Q: The target is the addiction module toxin RelE: MRVISKKKLKDFWRVHPDAEQQLRAWYTKTKYAQWTTPTDVKADYRNASFIANNRVIFNIKGNNYRLVAAINYSFSVVYIRFVGTHKEYDQIDVSTV
The starting binder is a nanobody: QVQLQESGGGLVQAGGSLRLSCAASGSISGVIEEGWYRQAPGKQRELVAAIFSGSIPSYANSVKGRFTISRDNAANTVYLQMNSLKPEDTAVYYCNVTLLLRGGLRYEYWGQGTQVTVSS

Structure prediction before any mutation:
């Protein structure tokens, strides 16, 4: 998948260094993934949650952090819309970020 | 709070069909996934088919074109129609319902499993 953009991940782990390893792993795995359906994503990320407006919620470092992506399967693009703590996640509307 | 009851498993010859049912009882709010997983002996549990966010069916590549997931909202029941069955479809089939809670927490309900055996 084409991932847009790694900068959001880098900015986040500069403040939360304990997220870096798993965010790097997520980025690498997603970059080389060929996801065409939600079932393909679930095969790689069993605990991914699929919600409205093509949003997918990934758990990073257990329940500590959330990554929200918008996936365009037709163009093989993953847009990183949000990365944050569970508290910061409670402040957003996942379908509109 | 949710109880899932699977039915419709059994023994069938290759090329045959079965229809699995998963009836949900209790109050259901915040559902993001309703689906079927299977586990063959010595293998890991795998997703077979799911309806995500109440509307979008998605299938494993091994079952596309043979299996169809559907939902009866009045009966609060999810079905898996399995056609053109192969011996490799032999497994215990599990119903799953997943809720999305506050903070993006997931809560999963599982059925007891129903055996599907496909003889050659």
Where do they meet?

A: All structures and outcomes here are computed, not measured. Numbering is sequential along each chain, not by an antibody scheme.

The nanobody's CDR2 covers target P38, T39, K42, F50 and I51, while its CDR1 residue E33 forms a salt bridge with that same K42. CDR3 reaches target N47 to S49, I57, N63, R66 and D90. Each round is compared with the baseline, the best design so far.

Q: What do G104R and L105T do in CDR3?

A: The pair scores below the baseline. R104 gains a salt bridge with target D90, but binder G103 loses its backbone hydrogen bonds to target R66 and D90, and T105 gives up leucine's contact with target N63. Neither change is kept.

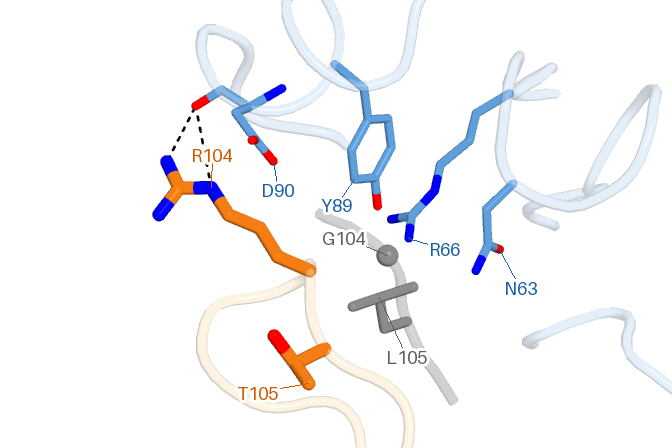
G104R and L105T, with old side chains gray, new ones orange, and target N63, R66, Y89 and D90 blue. Only one of the repeated predictions is pictured each time, with dashes for its possible hydrogen bonds; the text follows the consensus of the predictions, so the two can differ.

Q: What about L105D alone?

A: It is predicted to be tolerated, ranking about level. Contact with target N63 gives way to a salt bridge with target R66, perhaps an even trade. The baseline stays.

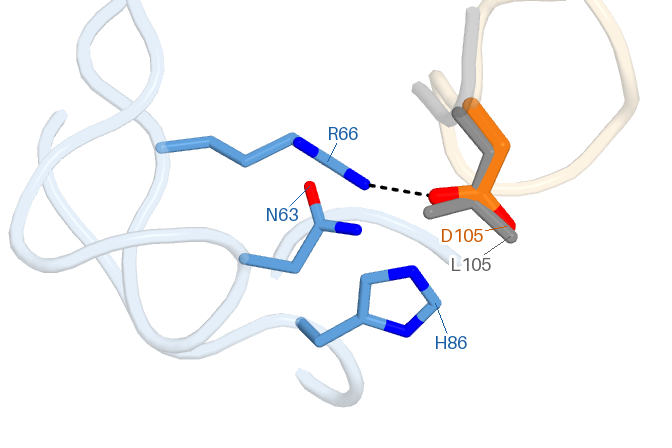
L105D beside target N63, R66 and H86.

Q: And G104S alone?

A: It ranks lower. Glycine only grazes the target, whereas serine touches target Y89 and hydrogen-bonds to D90. Yet binder G103 again loses both backbone bonds, suggesting that even a small side chain disturbs the loop's shape.

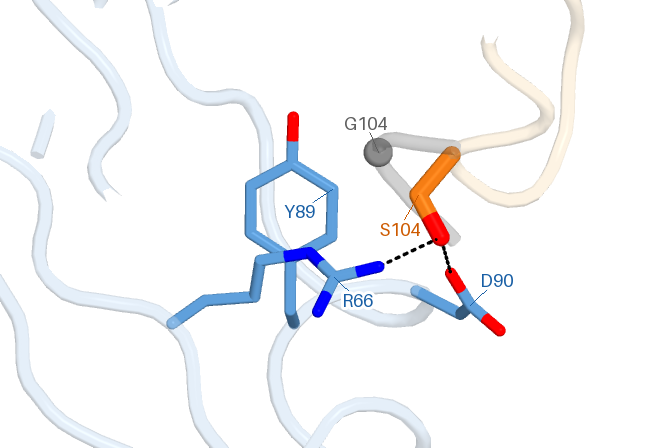
G104S with target R66, Y89 and D90.

Q: How do G103Y and L105Y fare?

A: Predicted affinity is higher, and this becomes the baseline. Y103 retains the backbone bonds and lays its ring against target H86, K87 and D90, while Y105 still meets target N63. Binder R102 also gains a salt bridge with target D90. Covering that helix plausibly helps, though neither tyrosine can be credited alone.

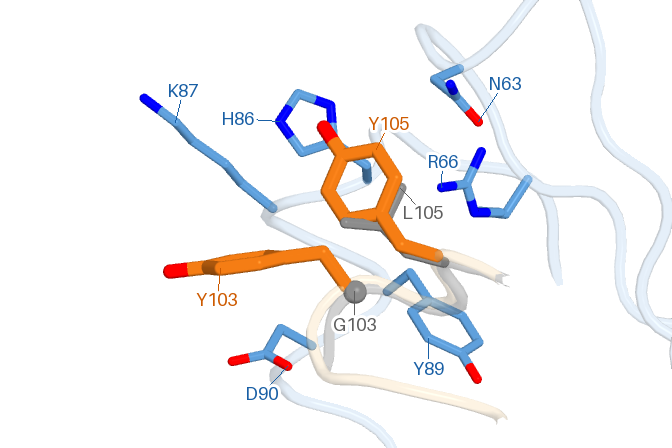
G103Y and L105Y among target N63, R66, H86, K87, Y89 and D90.

Q: What happens with R106H, also in CDR3?

A: It scores far below the baseline. Despite nearby positive charges, arginine hydrogen-bonds to target S49 and the backbone of N47 and A48. The histidine variant cannot be placed reliably, perhaps because its shorter side chain cannot span those partners.

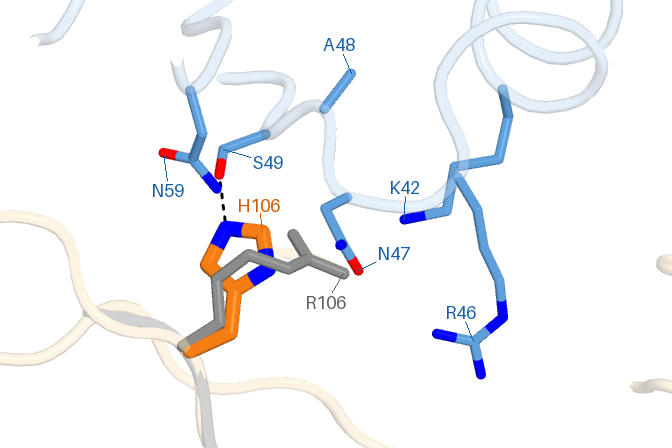
R106H near target K42, N47, A48 and S49.

Q: And S58V in CDR2?

A: That makes a much poorer predicted binder. Valine still touches target P38 but has no hydroxyl to replace serine's hydrogen bonds to target T39. Binder Y59 loses its backbone bond to that threonine too.

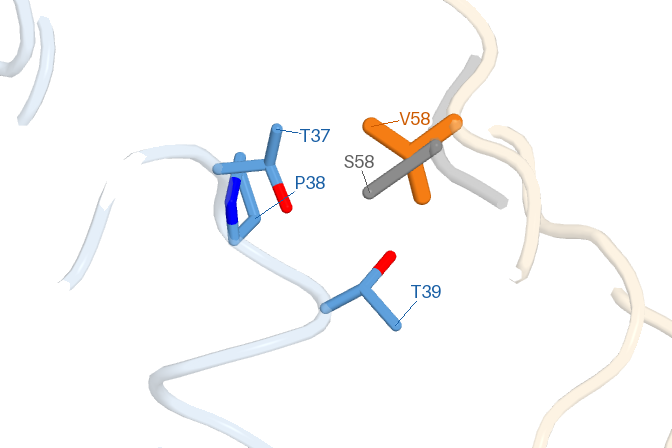
S58V beside target T37, P38 and T39.

Q: What does F52Q do in the same loop?

A: It is predicted to be severely damaging. Phenylalanine rests against target P38, K42 and F50; with glutamine, no dependable arrangement of the complex emerges. A flexible polar amide probably replaces that ring poorly.

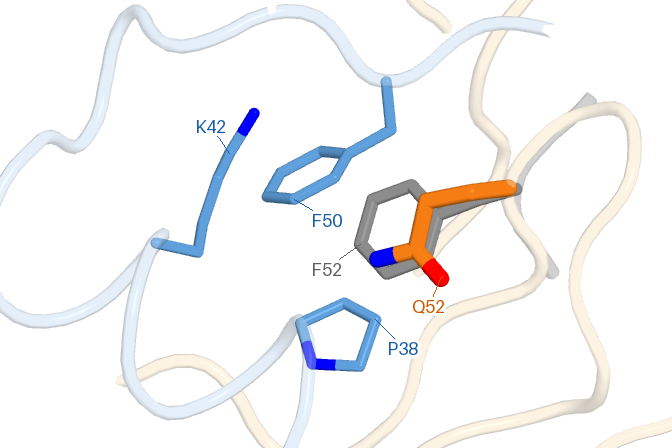
F52Q with target P38, K42 and F50.

Q: Back in CDR3, what about G104Y?

A: Predicted affinity is lower. Tyrosine engages target R66, H86 and Y89 more than glycine does, but binder Y103 loses its backbone bond to target R66, and binder R102 its salt bridge. The added contacts seem not to repay those losses.

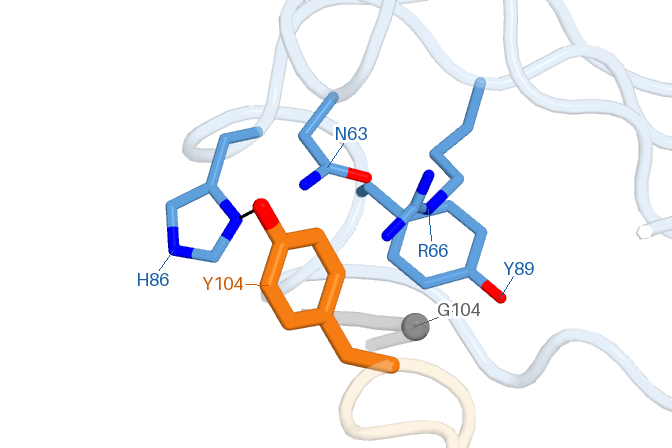
G104Y among target N63, R66, H86 and Y89.

Q: And P57I in the binder's CDR2?

A: It ranks higher and joins the baseline. Neither proline nor isoleucine touches the target steadily, and binder I32 and L100 lose contact with target S49 and I51, respectively. The contacts do not explain this gain.

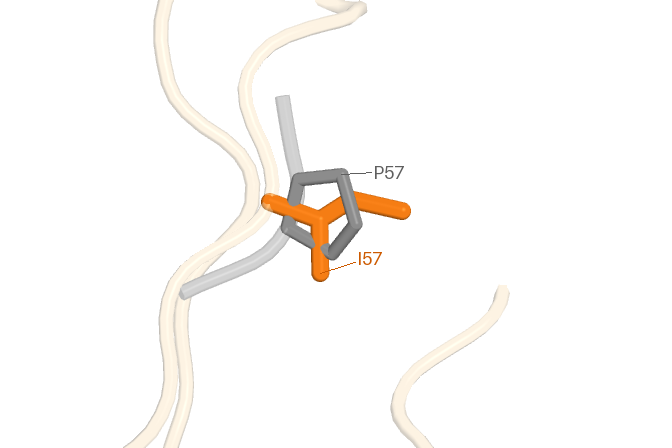
P57I, with no target residue close enough to draw.

Q: How do G104W and Y105S do together?

A: They score far below the new baseline. Tryptophan spreads over target I57, R66, H86 and Y89, but serine drops the contact with target N63. Binder R102's salt bridge and Y103's bond to target R66 disappear again. Bulk at 104 may distort the loop, although either change could contribute.

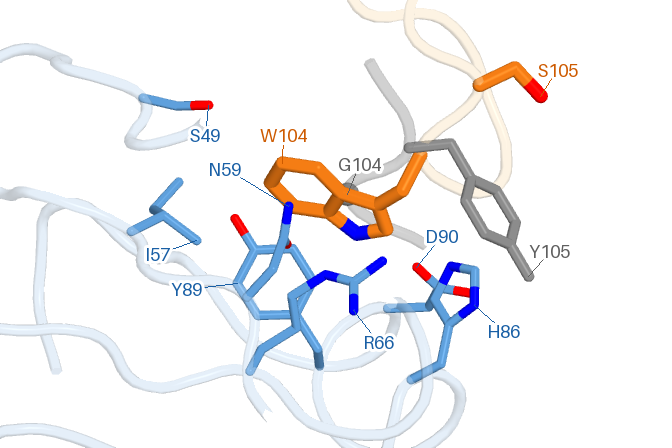
G104W and Y105S near target I57, R66, H86 and Y89.

Q: What about E33W with F52Y?

A: The variant ranks far lower, and its placement is uncertain. Tryptophan cannot reproduce glutamate's salt bridge with target K42, and tyrosine adds a hydroxyl to the ring that meets target P38, K42 and F50. This round cannot separate their effects.

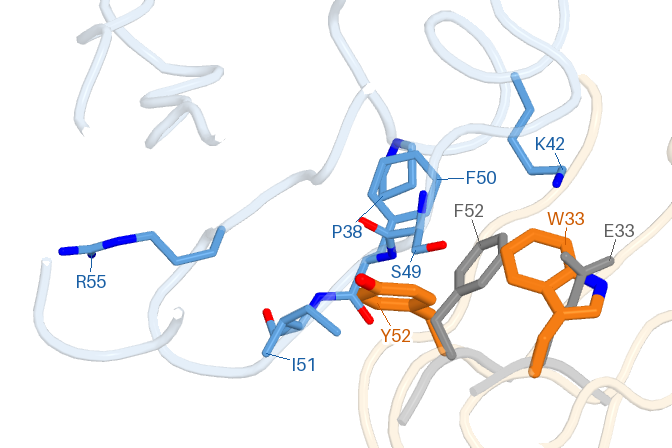
E33W and F52Y laid onto the earlier design's pose, near target P38, K42 and F50.

Q: And R102E with E108I in CDR3?

A: Predicted affinity is much lower. The baseline's salt bridges, from binder R102 to target D90 and binder E108 to target R46, both vanish, and the replacements only brush the target. Lost charge pairing is a likely cause, with each change's share unknown.

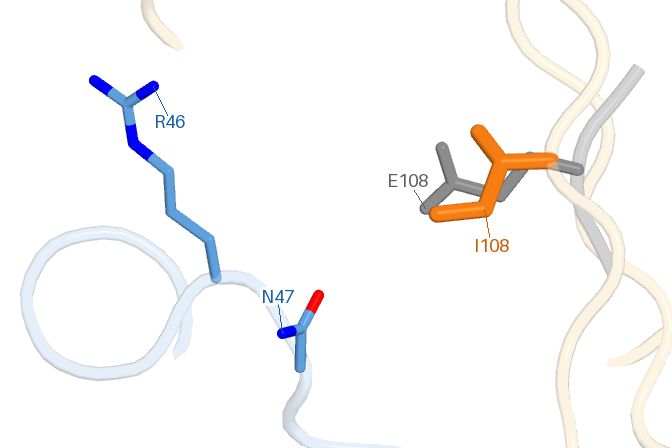
E108I beside target R46 and N47.

Q: How does S58D fare?

A: It scores below the baseline. Aspartate preserves serine's contacts with target P38 and T39 and adds a hydrogen bond to target T37, so the contacts alone do not explain the drop. Partly burying a charge may carry a cost.

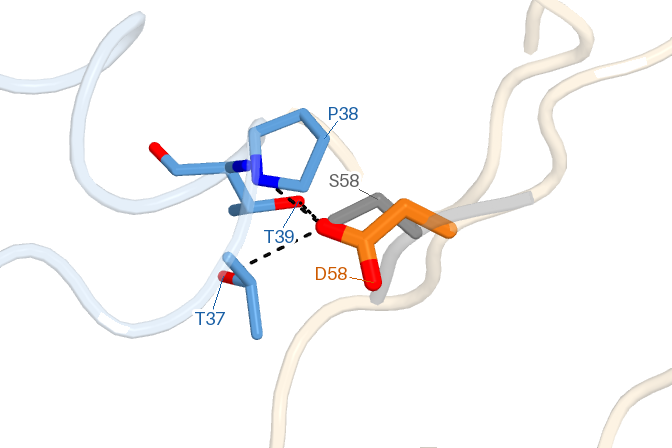
S58D with target T37, P38 and T39.

Q: What do S53L and Y103L do?

A: Together they give a far poorer predicted binder. In CDR2, L53 trades serine's hydrogen bond to the target F50 backbone for contact with target I51. L103 still touches target H86 and D90, but loses K87 and the backbone bond to D90. Either set of losses could matter.

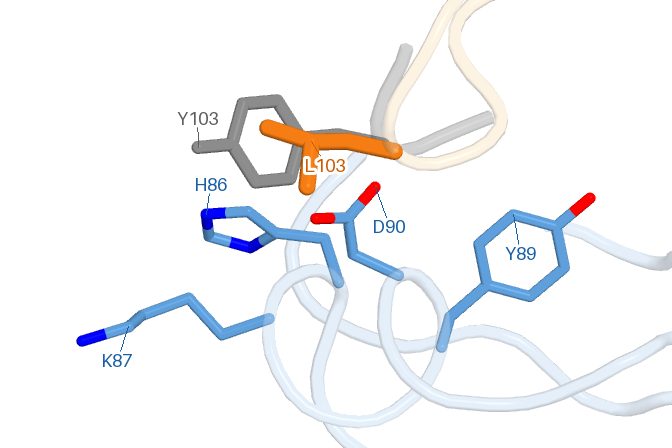
Y103L against target H86, K87, Y89 and D90.

Q: And S53Y by itself?

A: It ranks lower. Tyrosine lies against target I51 and A52 but, like leucine, forfeits the bond to the target F50 backbone. That bond appears more valuable than the extra surface.

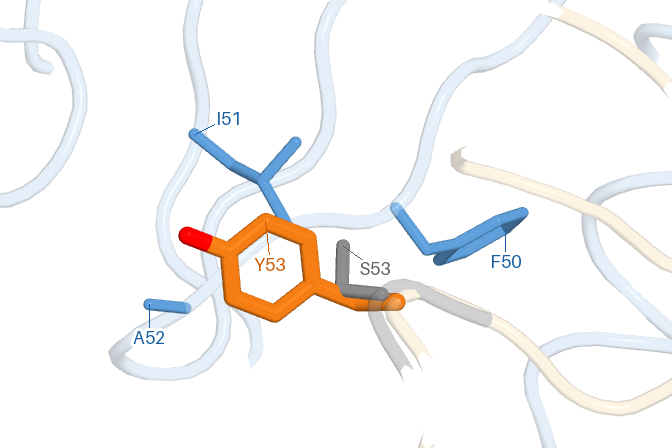
S53Y beside target F50, I51 and A52.

Q: What about Y103R with R106I?

A: The pair is predicted to be highly damaging, and no reliable complex is modelled. It removes both the ring against target H86, K87 and D90 and the side chain that hydrogen-bonds to target A48 and S49, so neither change can be singled out.

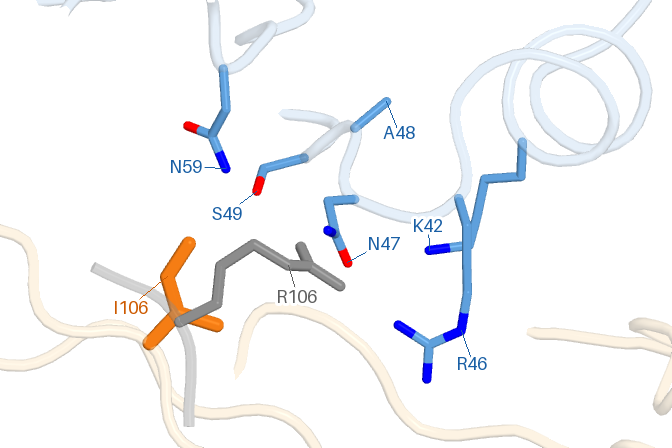
R106I laid onto the earlier design's pose, near target N47, A48 and S49.

Q: How does F52W compare?

A: It scores far below the baseline. Tryptophan meets target P38, K42 and F50 as phenylalanine does, but binder S58 loses contact with target P38, and binder Y59 its bond to target T39. The larger ring may push these neighbours away.

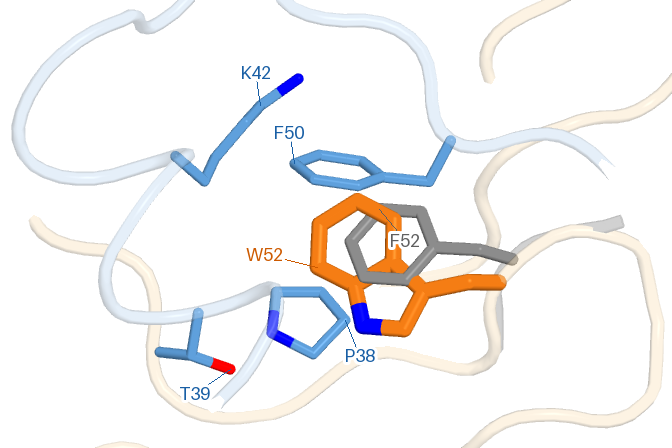
F52W among target P38, T39, K42 and F50.

Q: Which design is best overall?

A: The one carrying G103Y, L105Y and P57I, which ranks far higher than the start and has a confidently predicted interface: QVQLQESGGGLVQAGGSLRLSCAASGSISGVIEEGWYRQAPGKQRELVAAIFSGSIISYANSVKGRFTISRDNAANTVYLQMNSLKPEDTAVYYCNVTLLLRYGYRYEYWGQGTQVTVSS

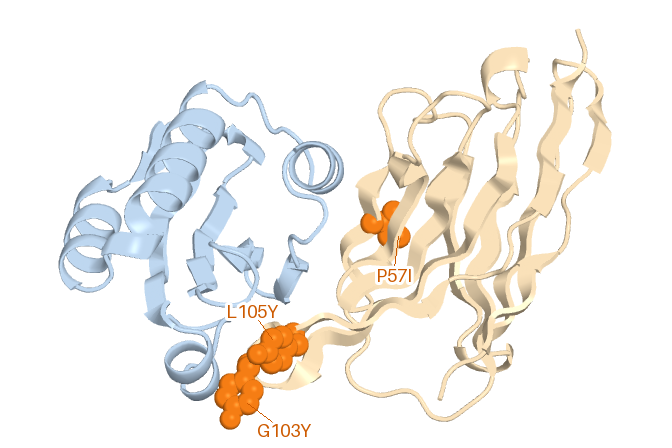
The final complex, with the target pale blue, the binder pale orange and side chains that differ from the start as orange spheres.

Q: So what does this target want from a binder?

A: In CDR2, the predictions favor phenylalanine at 52 against target P38, K42 and F50, over either a polar amide or a larger ring. They favor small serines at 53 and 58, hydrogen-bonding to target F50 and T39, and isoleucine over proline at 57 for reasons that remain unclear.

In CDR3, they favor arginine at 106, reaching target A48 and S49, and glycine at 104: every variant replacing that glycine loses the backbone bond from binder 103 to target R66. Tyrosines at 103 and 105 are predicted to be advantageous together, though 105 tolerates aspartate in the starting design. Binder E33, R102 and E108 complement the charges of target K42, D90 and R46 and appear worth keeping, although the evidence comes from paired changes.

The predictions mainly disfavor adding bulk or new contacts at the expense of existing hydrogen bonds, especially those involving backbone atoms.